# Designing a minibinder for a DUF177 domain-containing protein

The target is a DUF177 domain-containing protein from Thermodesulfobium.

Target sequence: MRVDVSQILDDVGSSIRIKTQEAAQFDEPSLEFCSPIDFDLTLTNVGKAILVQGKIKGTLVMECAICLNKFKQKIEFELNDEFVKGKPNEDQFAIHGKEIDLSELLRQEFLLWFPMKPVCVLCREDIKEVNISGSTKKASF

Starting binder sequence: QISDESEKQKRKKNYRKILREKLEKLEKEIESKKGSSKKVRKLSLKKKAFEEAIDIFEEDDDLNEEQMENMIKRLLFLFDSIIKILIN

Co-folded model of the target and the binder:
């Protein structure tokens, strides 16, 4: 998840577009990817920072909380995050030399968007059938 | 059979207590951070999702023991992952 930003680092207002697929490069036992992560990003030099914007898509293997079967689930989210050469504030990340390492940002985002109660399609249909019958205490996550 | 249902309800009550204690800890950790950061806002959304999952667990009378144990294991695991974000 390292991106070379040397082309834009000294040119305020310049940007690069990154549209690629790469395997996850962070060690997180909670996250099992079944395919490379899709990146569709624009990196822009906004003066004191490089702004990373765009979309991330990952397909993960999850375990259904109801039937315990494994299933695939897509997680998608947008980035809008700043990387600085100096000391980052609590909303920023640090640039290392002429590179941006997205690994920690992606680890945190995937963990935040990971469903608290993963439920496979078949078990979601069973929940919907209970809702249709007019007697339900369950909600999808 | 009546004994089994009493044991299940006792275990469920104990799990509710554990989950509520974890939620309280999460709330305190989020509050101890300065509240305008993007990271704190993201964690607050995840806390809300965790709270909703606990409410569903508490209200679902149809869970068998295996489903209940697996759901608890997963919730505690995800809680530990969220806490790592806060202390990291």
């Amino acid at each position: 998840m390292r991106v070379d930003v040397s082309q834009i680092l000294d040119d305020v207002g310049s940007s690069i577009r990154i549209k690629t697929q790469e395997a996850a490069q962070f060690d997180e036992p909670s996250l099992e990817f079944c395919s490379p992560i899709d990146f569709d990003l624009t990196l822009t030099n906004v003066g004191k920072a490089i702004l990373v914007q765009g979309k991330i898509k990952g397909t993960l293997v999850m375990e259904c909380a109801i039937c315990l079967n494994k299933f695939k689930q897509k997680i998608e989210f947008e980035l809008n995050d700043e990387f600085v050469k100096g000391k980052p504030n609590e909303d920023q990340f640090a640039i290392h030399g002429k590179e941006i390492d997205l690994s920690e940002l992606l680890r945190q985002e995937f963990l935040l968007w990971f469903p608290m109660k993963p439920v496979c399609v078949l078990c979601r249909e069973d929940i919907k059938e209970v809702n249709i019958s007019g007697s339900t205490k369950k909600a999808s996550f | 059979q009546i004994s089994d249902e009493s044991e299940k309800q006792k275990r469920k009550k104990n799990y509710r207590k554990i989950l509520r204690e974890k939620l309280e800890k999460l709330e305190k950790e989020i509050e101890s951070k300065k509240g305008s950061s993007k990271k704190v806002r993201k964690l607050s959304l995840k806390k809300k999702a965790f709270e909703e999952a606990i409410d569903i667990f508490e209200e679902d009378d149809d869970l068998n023991e295996e489903q209940m144990e697996n759901m608890i294991k997963r919730l505690l695991f995800l809680f530990d992952s969220i806490i790592k974000i806060l202390i990291n």

All structures and binding effects here are computed predictions, not experimental findings.

## Binder helices 2 and 3

Can K46→R, in binder helix 2, be regarded as beneficial for engaging the target?

Result: No, it is predicted to be inconsequential. Neither the starting design nor the mutant can be placed reliably on the target, so there are no contacts to compare. The starting design remains the template, the best design so far and the basis for the next mutant.

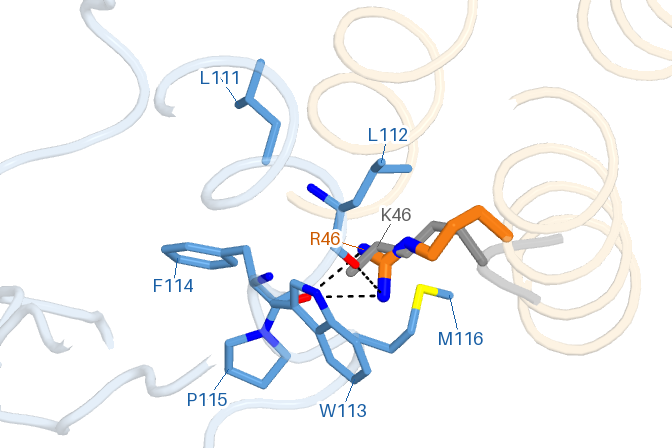
Binder K46→R beside target residues L111 through M116, with the old side chain in gray, the new one in orange and the target's residues in blue. Only one of the repeated predictions is pictured each time, with dashes for its possible hydrogen bonds; only those that persist from model to model count as bonds in the text.

Is K39→D, also in helix 2, enhancing, neutral or detrimental for affinity?

Result: Detrimental, by prediction. A positive side chain becomes negative, but with no dependable binding mode before or after, contacts cannot explain the decline. K39 stays.

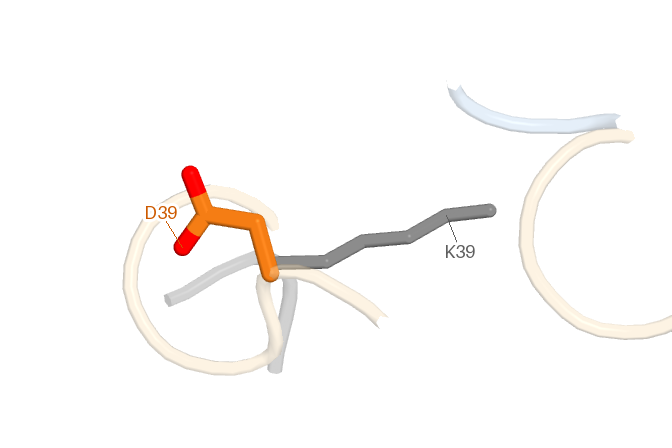
Binder K39→D, with the old binder laid onto the new pose and no target residue near enough to draw.

How does M71→W, in helix 3, look for binding?

Result: Very promising: predicted binding improves greatly. The binder now adopts a defined position, with W71 hydrogen bonding to the backbone of target M116 and resting against target K117. Tryptophan offers both a broad ring and an NH donor, which methionine lacks, and this combination probably anchors the helix. The mutant becomes the template.

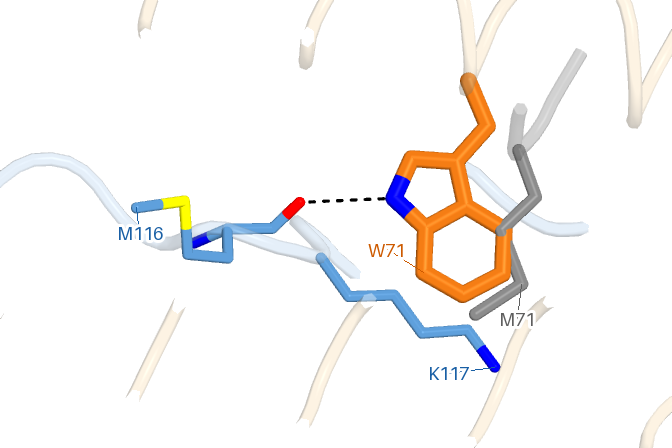
Binder M71→W beside target M116 and K117.

Can K39→R together with A49→W, both in helix 2, be considered beneficial?

Result: No, the pair is predicted to be detrimental. R39 keeps the hydrogen bond that K39 makes from its main chain to target D91. Where A49 only grazes target M116, W49 lies against target W113. Binder Q67 also gains contact with target I66, and binder F77 with target P29 and S30. These gains do not explain the decline, and neither substitution can be singled out. Both are dropped.

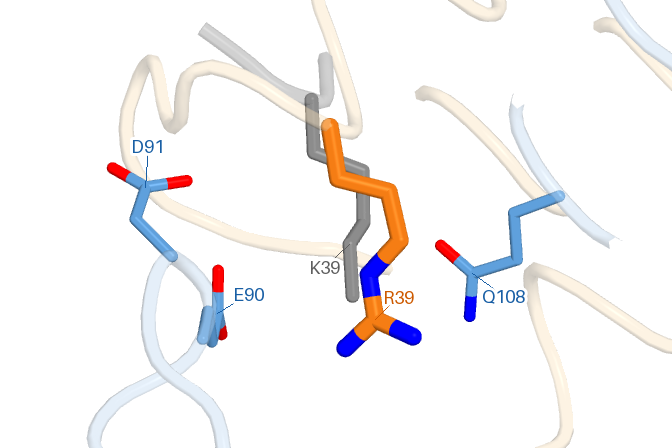
Binder K39→R beside target E90, D91 and Q108.

## Around the target's L111–P118 stretch

Would you classify L75→E, in helix 3, as enhancing, neutral or detrimental?

Result: Strongly detrimental in the model. Binder L75 sits against target M116, and with glutamate there the binder no longer has a reliable placement. A charged group is probably a poor partner for the nonpolar methionine side chain. L75 stays.

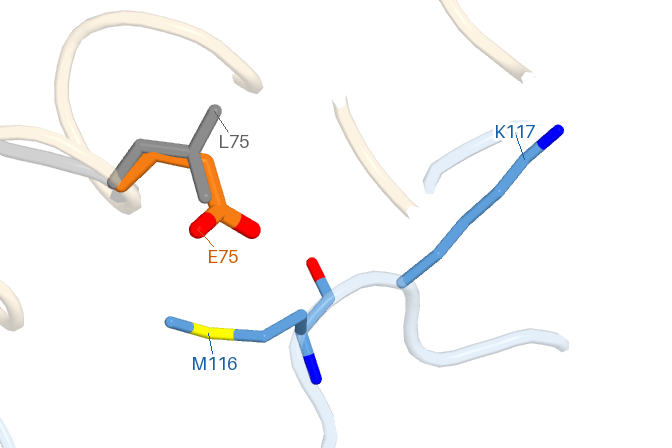
Binder L75→E beside target M116 and K117.

How does L75→Y look for binding?

Result: Poor; predicted binding deteriorates, though less than with glutamate. Y75 still touches target M116 and adds a hydrogen bond to its backbone, while binder F77 gains contact with target P29 and S30. However, binder W71 loses its own bond to the M116 backbone. The larger tyrosine seems to compete with the tryptophan, so the new bond is only a trade. The template keeps leucine.

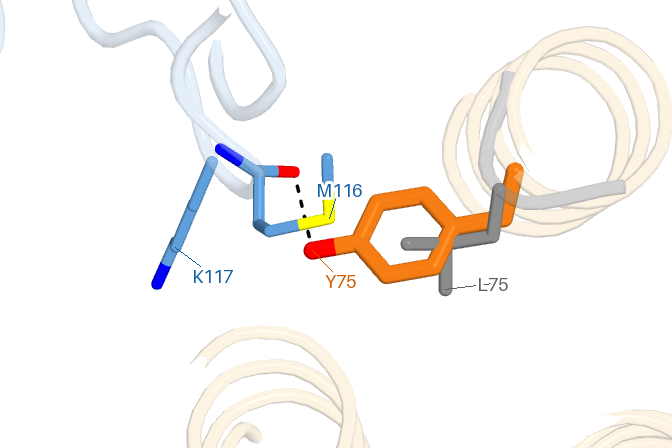
Binder L75→Y beside target M116 and K117.

Can K46→R be regarded as beneficial now that the template carries W71?

Result: No, it is computed to be detrimental. Binder K46 hydrogen bonds to the backbone of target L111, L112 and F114, and its chain lies along target L112 and M116. R46 does the same, and binder Q67 and I85 gain contact with target I66 and L111, respectively. The contacts leave the decline unexplained, although lysine's compact ammonium tip may fit the clustered backbone oxygens better than arginine's wide, flat group. K46 stays.

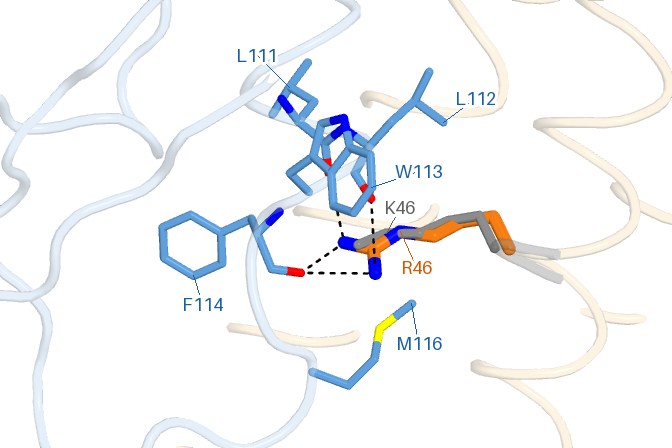
Binder K46→R beside target L111, L112, W113, F114 and M116.

Is the effect of F77→Y, in helix 3, enhancing, neutral or detrimental?

Result: Neutral, according to the prediction. Binder F77 only brushes target S30, and so does Y77. The added hydroxyl apparently finds no useful partner. The template is unchanged.

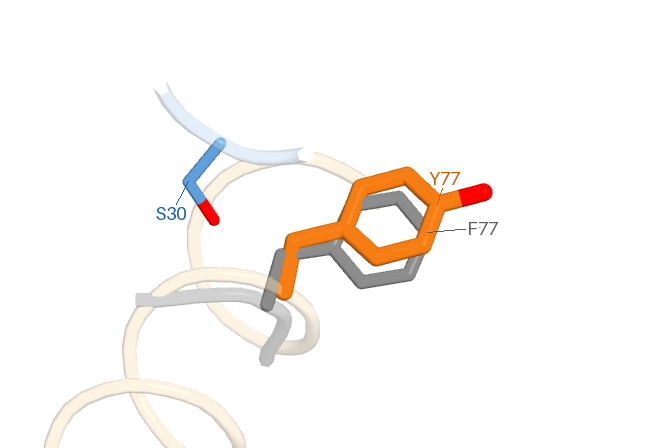
Binder F77→Y beside target S30.

## Near target E90 and D91

How does K39→A, in helix 2, look for binding?

Result: Poor; binding is expected to weaken. The main-chain hydrogen bond from binder position 39 to target D91 fades to a marginal touch, although binder Q67 and I85 gain contact with target I66 and L111. A main-chain bond needs no particular side chain, so the effect is probably indirect. A long, positive residue may help hold this end of the helix near the acidic loop, consistent with R39 keeping the bond. K39 stays.

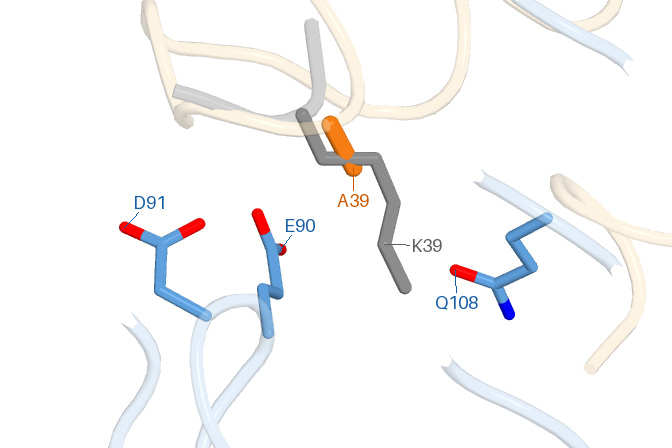
Binder K39→A beside target E90, D91 and Q108.

Can K33→N, in the loop before helix 2, be considered beneficial?

Result: No, it is predicted to be highly detrimental. Both K33 and N33 make only glancing contact with target E90. Binder S36 gains a main-chain hydrogen bond to E90, binder K38 meets target D91, and binder Q67 meets target I66, while binder N70 loses its hydrogen bond to target E63. Removing a positive charge near an acidic loop may contribute, but the contacts hardly account for so large a drop. K33 stays.

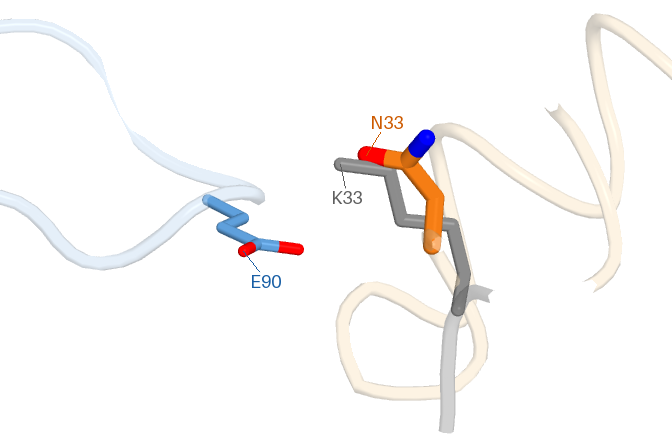
Binder K33→N beside target E90.

## Along helix 3

Are L78→R and I85→T together enhancing, neutral or detrimental?

Result: Detrimental, as modelled. Binder L78 nestles against target F114 and M116. R78 still touches F114 but swaps its packing with M116 for a hydrogen bond to that residue's backbone. T85 keeps the contact I85 has with target Q108, and also touches and hydrogen bonds to target R107.

Elsewhere, binder D60 forms a salt bridge with target K117, binder W71 and F77 reach target A65 and S30, and binder L43 loses target L112. The polar gains may not repay the lost nonpolar packing, but the two substitutions cannot be judged separately. Neither is kept.

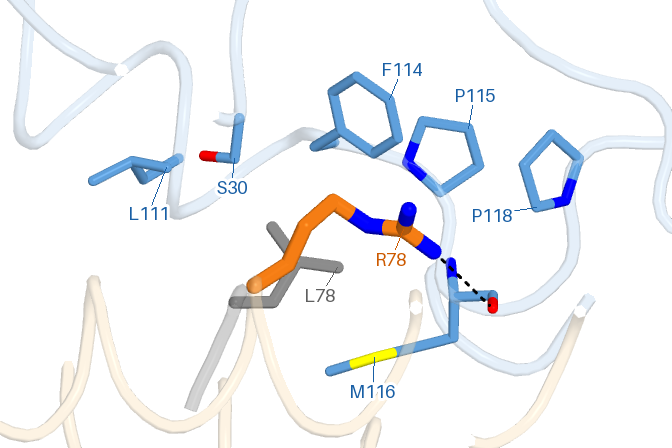
Binder L78→R beside target S30, L111, F114, P115, M116 and P118.

How does L78→K alone look for binding?

Result: Very poor; predicted binding deteriorates sharply. Replacing the leucine that covers target F114 and M116 leaves the binder's position uncertain. Together with the arginine mutant, this suggests that a charge is unwelcome on this nonpolar patch. L78 stays.

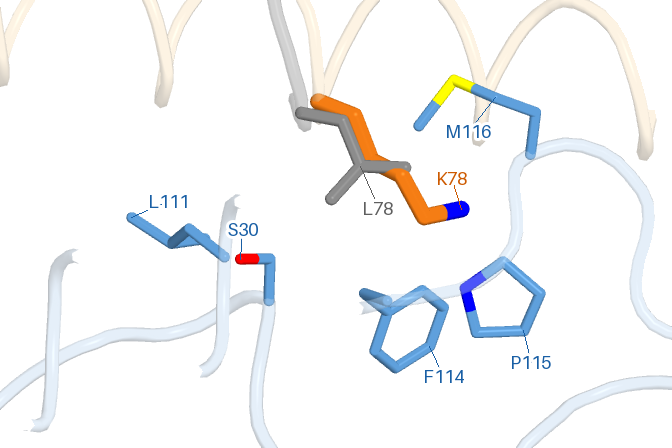
Binder L78→K beside target S30, L111, F114, P115 and M116.

Can Q67→S be regarded as beneficial for engaging the target?

Result: No, it is expected to be inconsequential. Both side chains hydrogen bond to the backbone of target I66, with Q67 leaning on target L68 and S67 on I66 itself. Binder W71 gains contact with target A65, while binder N70 loses its bond to target E63. Either polar residue seems adequate here, and the template retains Q67.

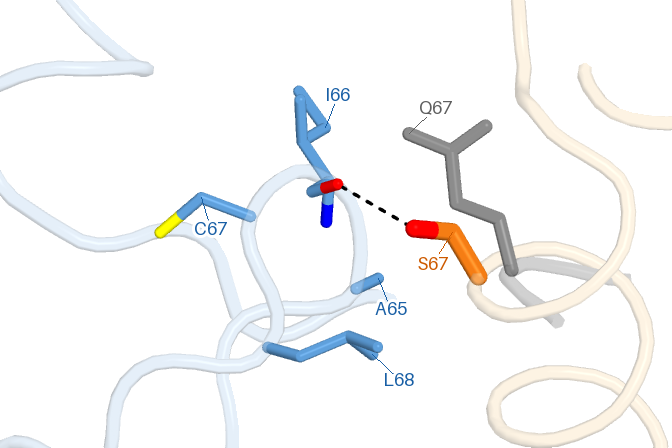
Binder Q67→S beside target A65, I66, C67 and L68.

Would you call F77→M enhancing, neutral or detrimental?

Result: Strongly enhancing, by prediction. Whereas F77 merely skims target S30, M77 settles against target P29 and hydrogen bonds to S30 through its main chain. Flexible methionine probably fits this loop better than the rigid ring of phenylalanine or tyrosine, allowing the helix a closer approach. This mutant, carrying W71 and M77, becomes the template.

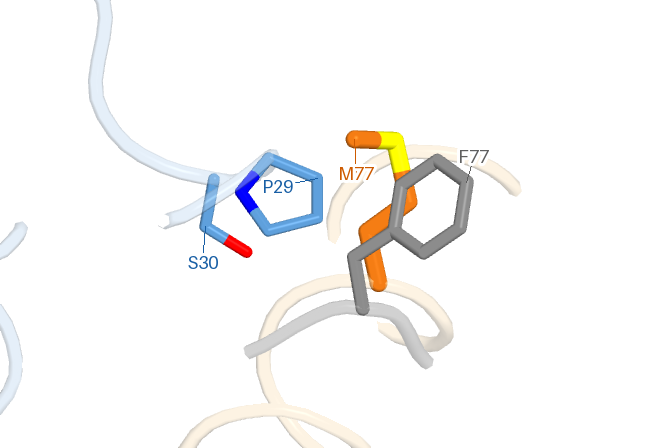
Binder F77→M beside target P29 and S30.

How does L75→K combined with I82→V look for binding?

Result: Very poor; computed binding falls steeply. In the template, binder L75 contacts target M116 and binder I82 contacts target L111, but the mutant has no trustworthy binding mode. The earlier glutamate result makes a charge at position 75 a plausible cause, although the shorter valine may also contribute. Both substitutions are dropped.

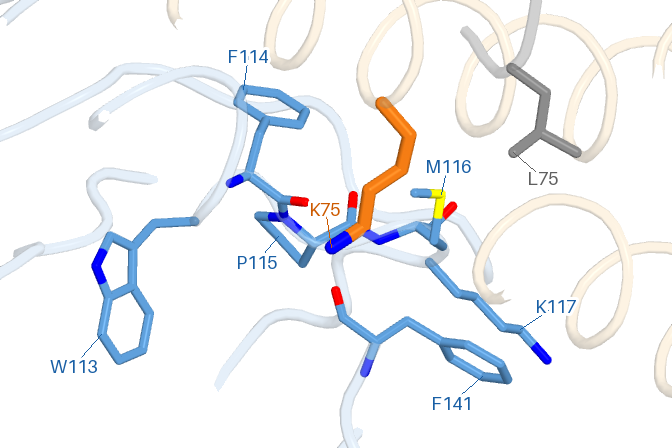
Binder L75→K, with the mutant laid onto the template's pose, beside target W113 through K117 and F141.

## Beside target K117 and P118

Can I56→E in helix 2, together with R74→T in helix 3, be considered beneficial?

Result: Yes, the pair is predicted to be beneficial. I56 has no lasting contact with the target, whereas E56 forms a salt bridge with target K117. R74 lies against target E63 and forms a salt bridge with it; the smaller T74 gives that up and rests on target P118. The new charge pair and the proline contact may both help, but their shares are unknown. Both substitutions enter the template.

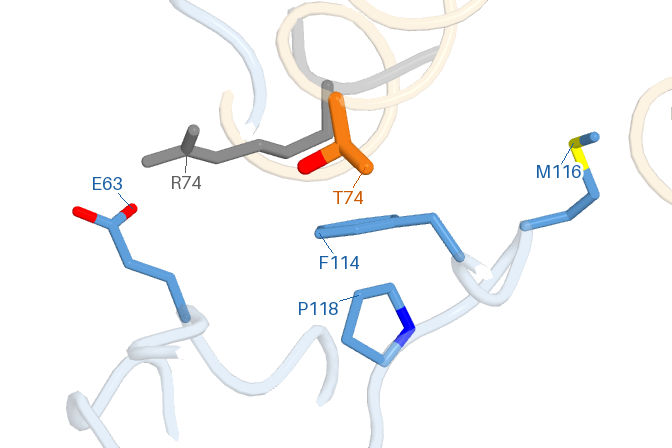
Binder R74→T beside target E63, F114, M116 and P118.

Are E56→R and L75→Y together enhancing, neutral or detrimental?

Result: Strongly detrimental in the prediction. R56 loses the salt bridge to target K117 and finds no steady partner. Y75 again touches target M116 and bonds to its backbone, while binder W71 loses both that backbone bond and its contact with K117. Binder T74 also comes away from target P118. Tyrosine is unfavorable even alone, and a positive charge near K117 may add to the penalty. Neither substitution is kept.

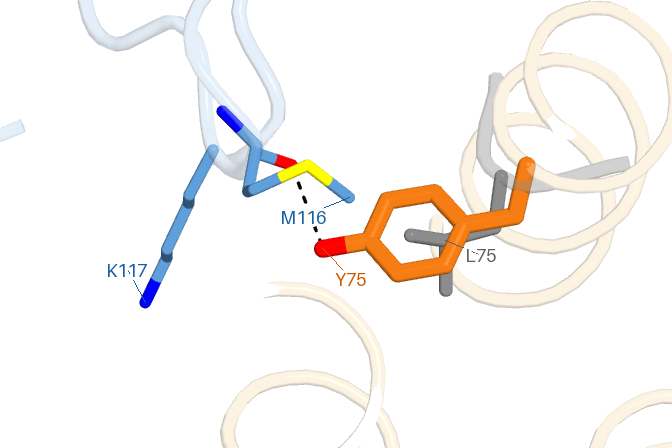
Binder L75→Y beside target M116 and K117.

## What this target wants from a binder

The best design carries I56→E, M71→W, R74→T and F77→M. It is predicted to bind far better than the starting design, with a confidently modelled interface.

Final binder sequence: QISDESEKQKRKKNYRKILREKLEKLEKEIESKKGSSKKVRKLSLKKKAFEEAIDEFEEDDDLNEEQMENWIKTLLMLFDSIIKILIN

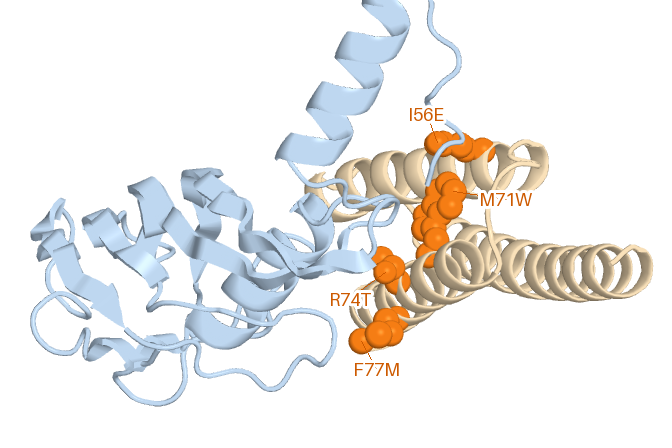
The whole final complex, with the target in pale blue, the binder in pale orange and the side chains that differ from the start as orange spheres.

The predictions favor a nonpolar core around target M116, formed by binder A49, F50, A53, L75 and L78, with L78 also covering target F114. Nearby, binder L43 meets target L112 and binder I82 meets target L111. The target's exposed backbone calls for well-placed hydrogen bond donors: tryptophan at binder position 71 for M116, and lysine at 46 for L111, L112 and F114.

At the edges, the predictions favor flexible methionine at binder position 77 against target P29 and S30. They also favor glutamate at 56 facing target K117, tested together with threonine at 74 beside target P118. Lysines at binder positions 33 and 39 are worth keeping near target E90 and D91, and binder K38 and K42 form salt bridges with target D81 and E109. Position 67 accepts either glutamine or serine.

The predictions argue against charges at binder positions 75 and 78, tyrosine at 75, arginine at 46, and removing the positive charge at 33 or 39. Added contacts alone are a poor guide, since several mutants gain them and are still predicted to bind less well.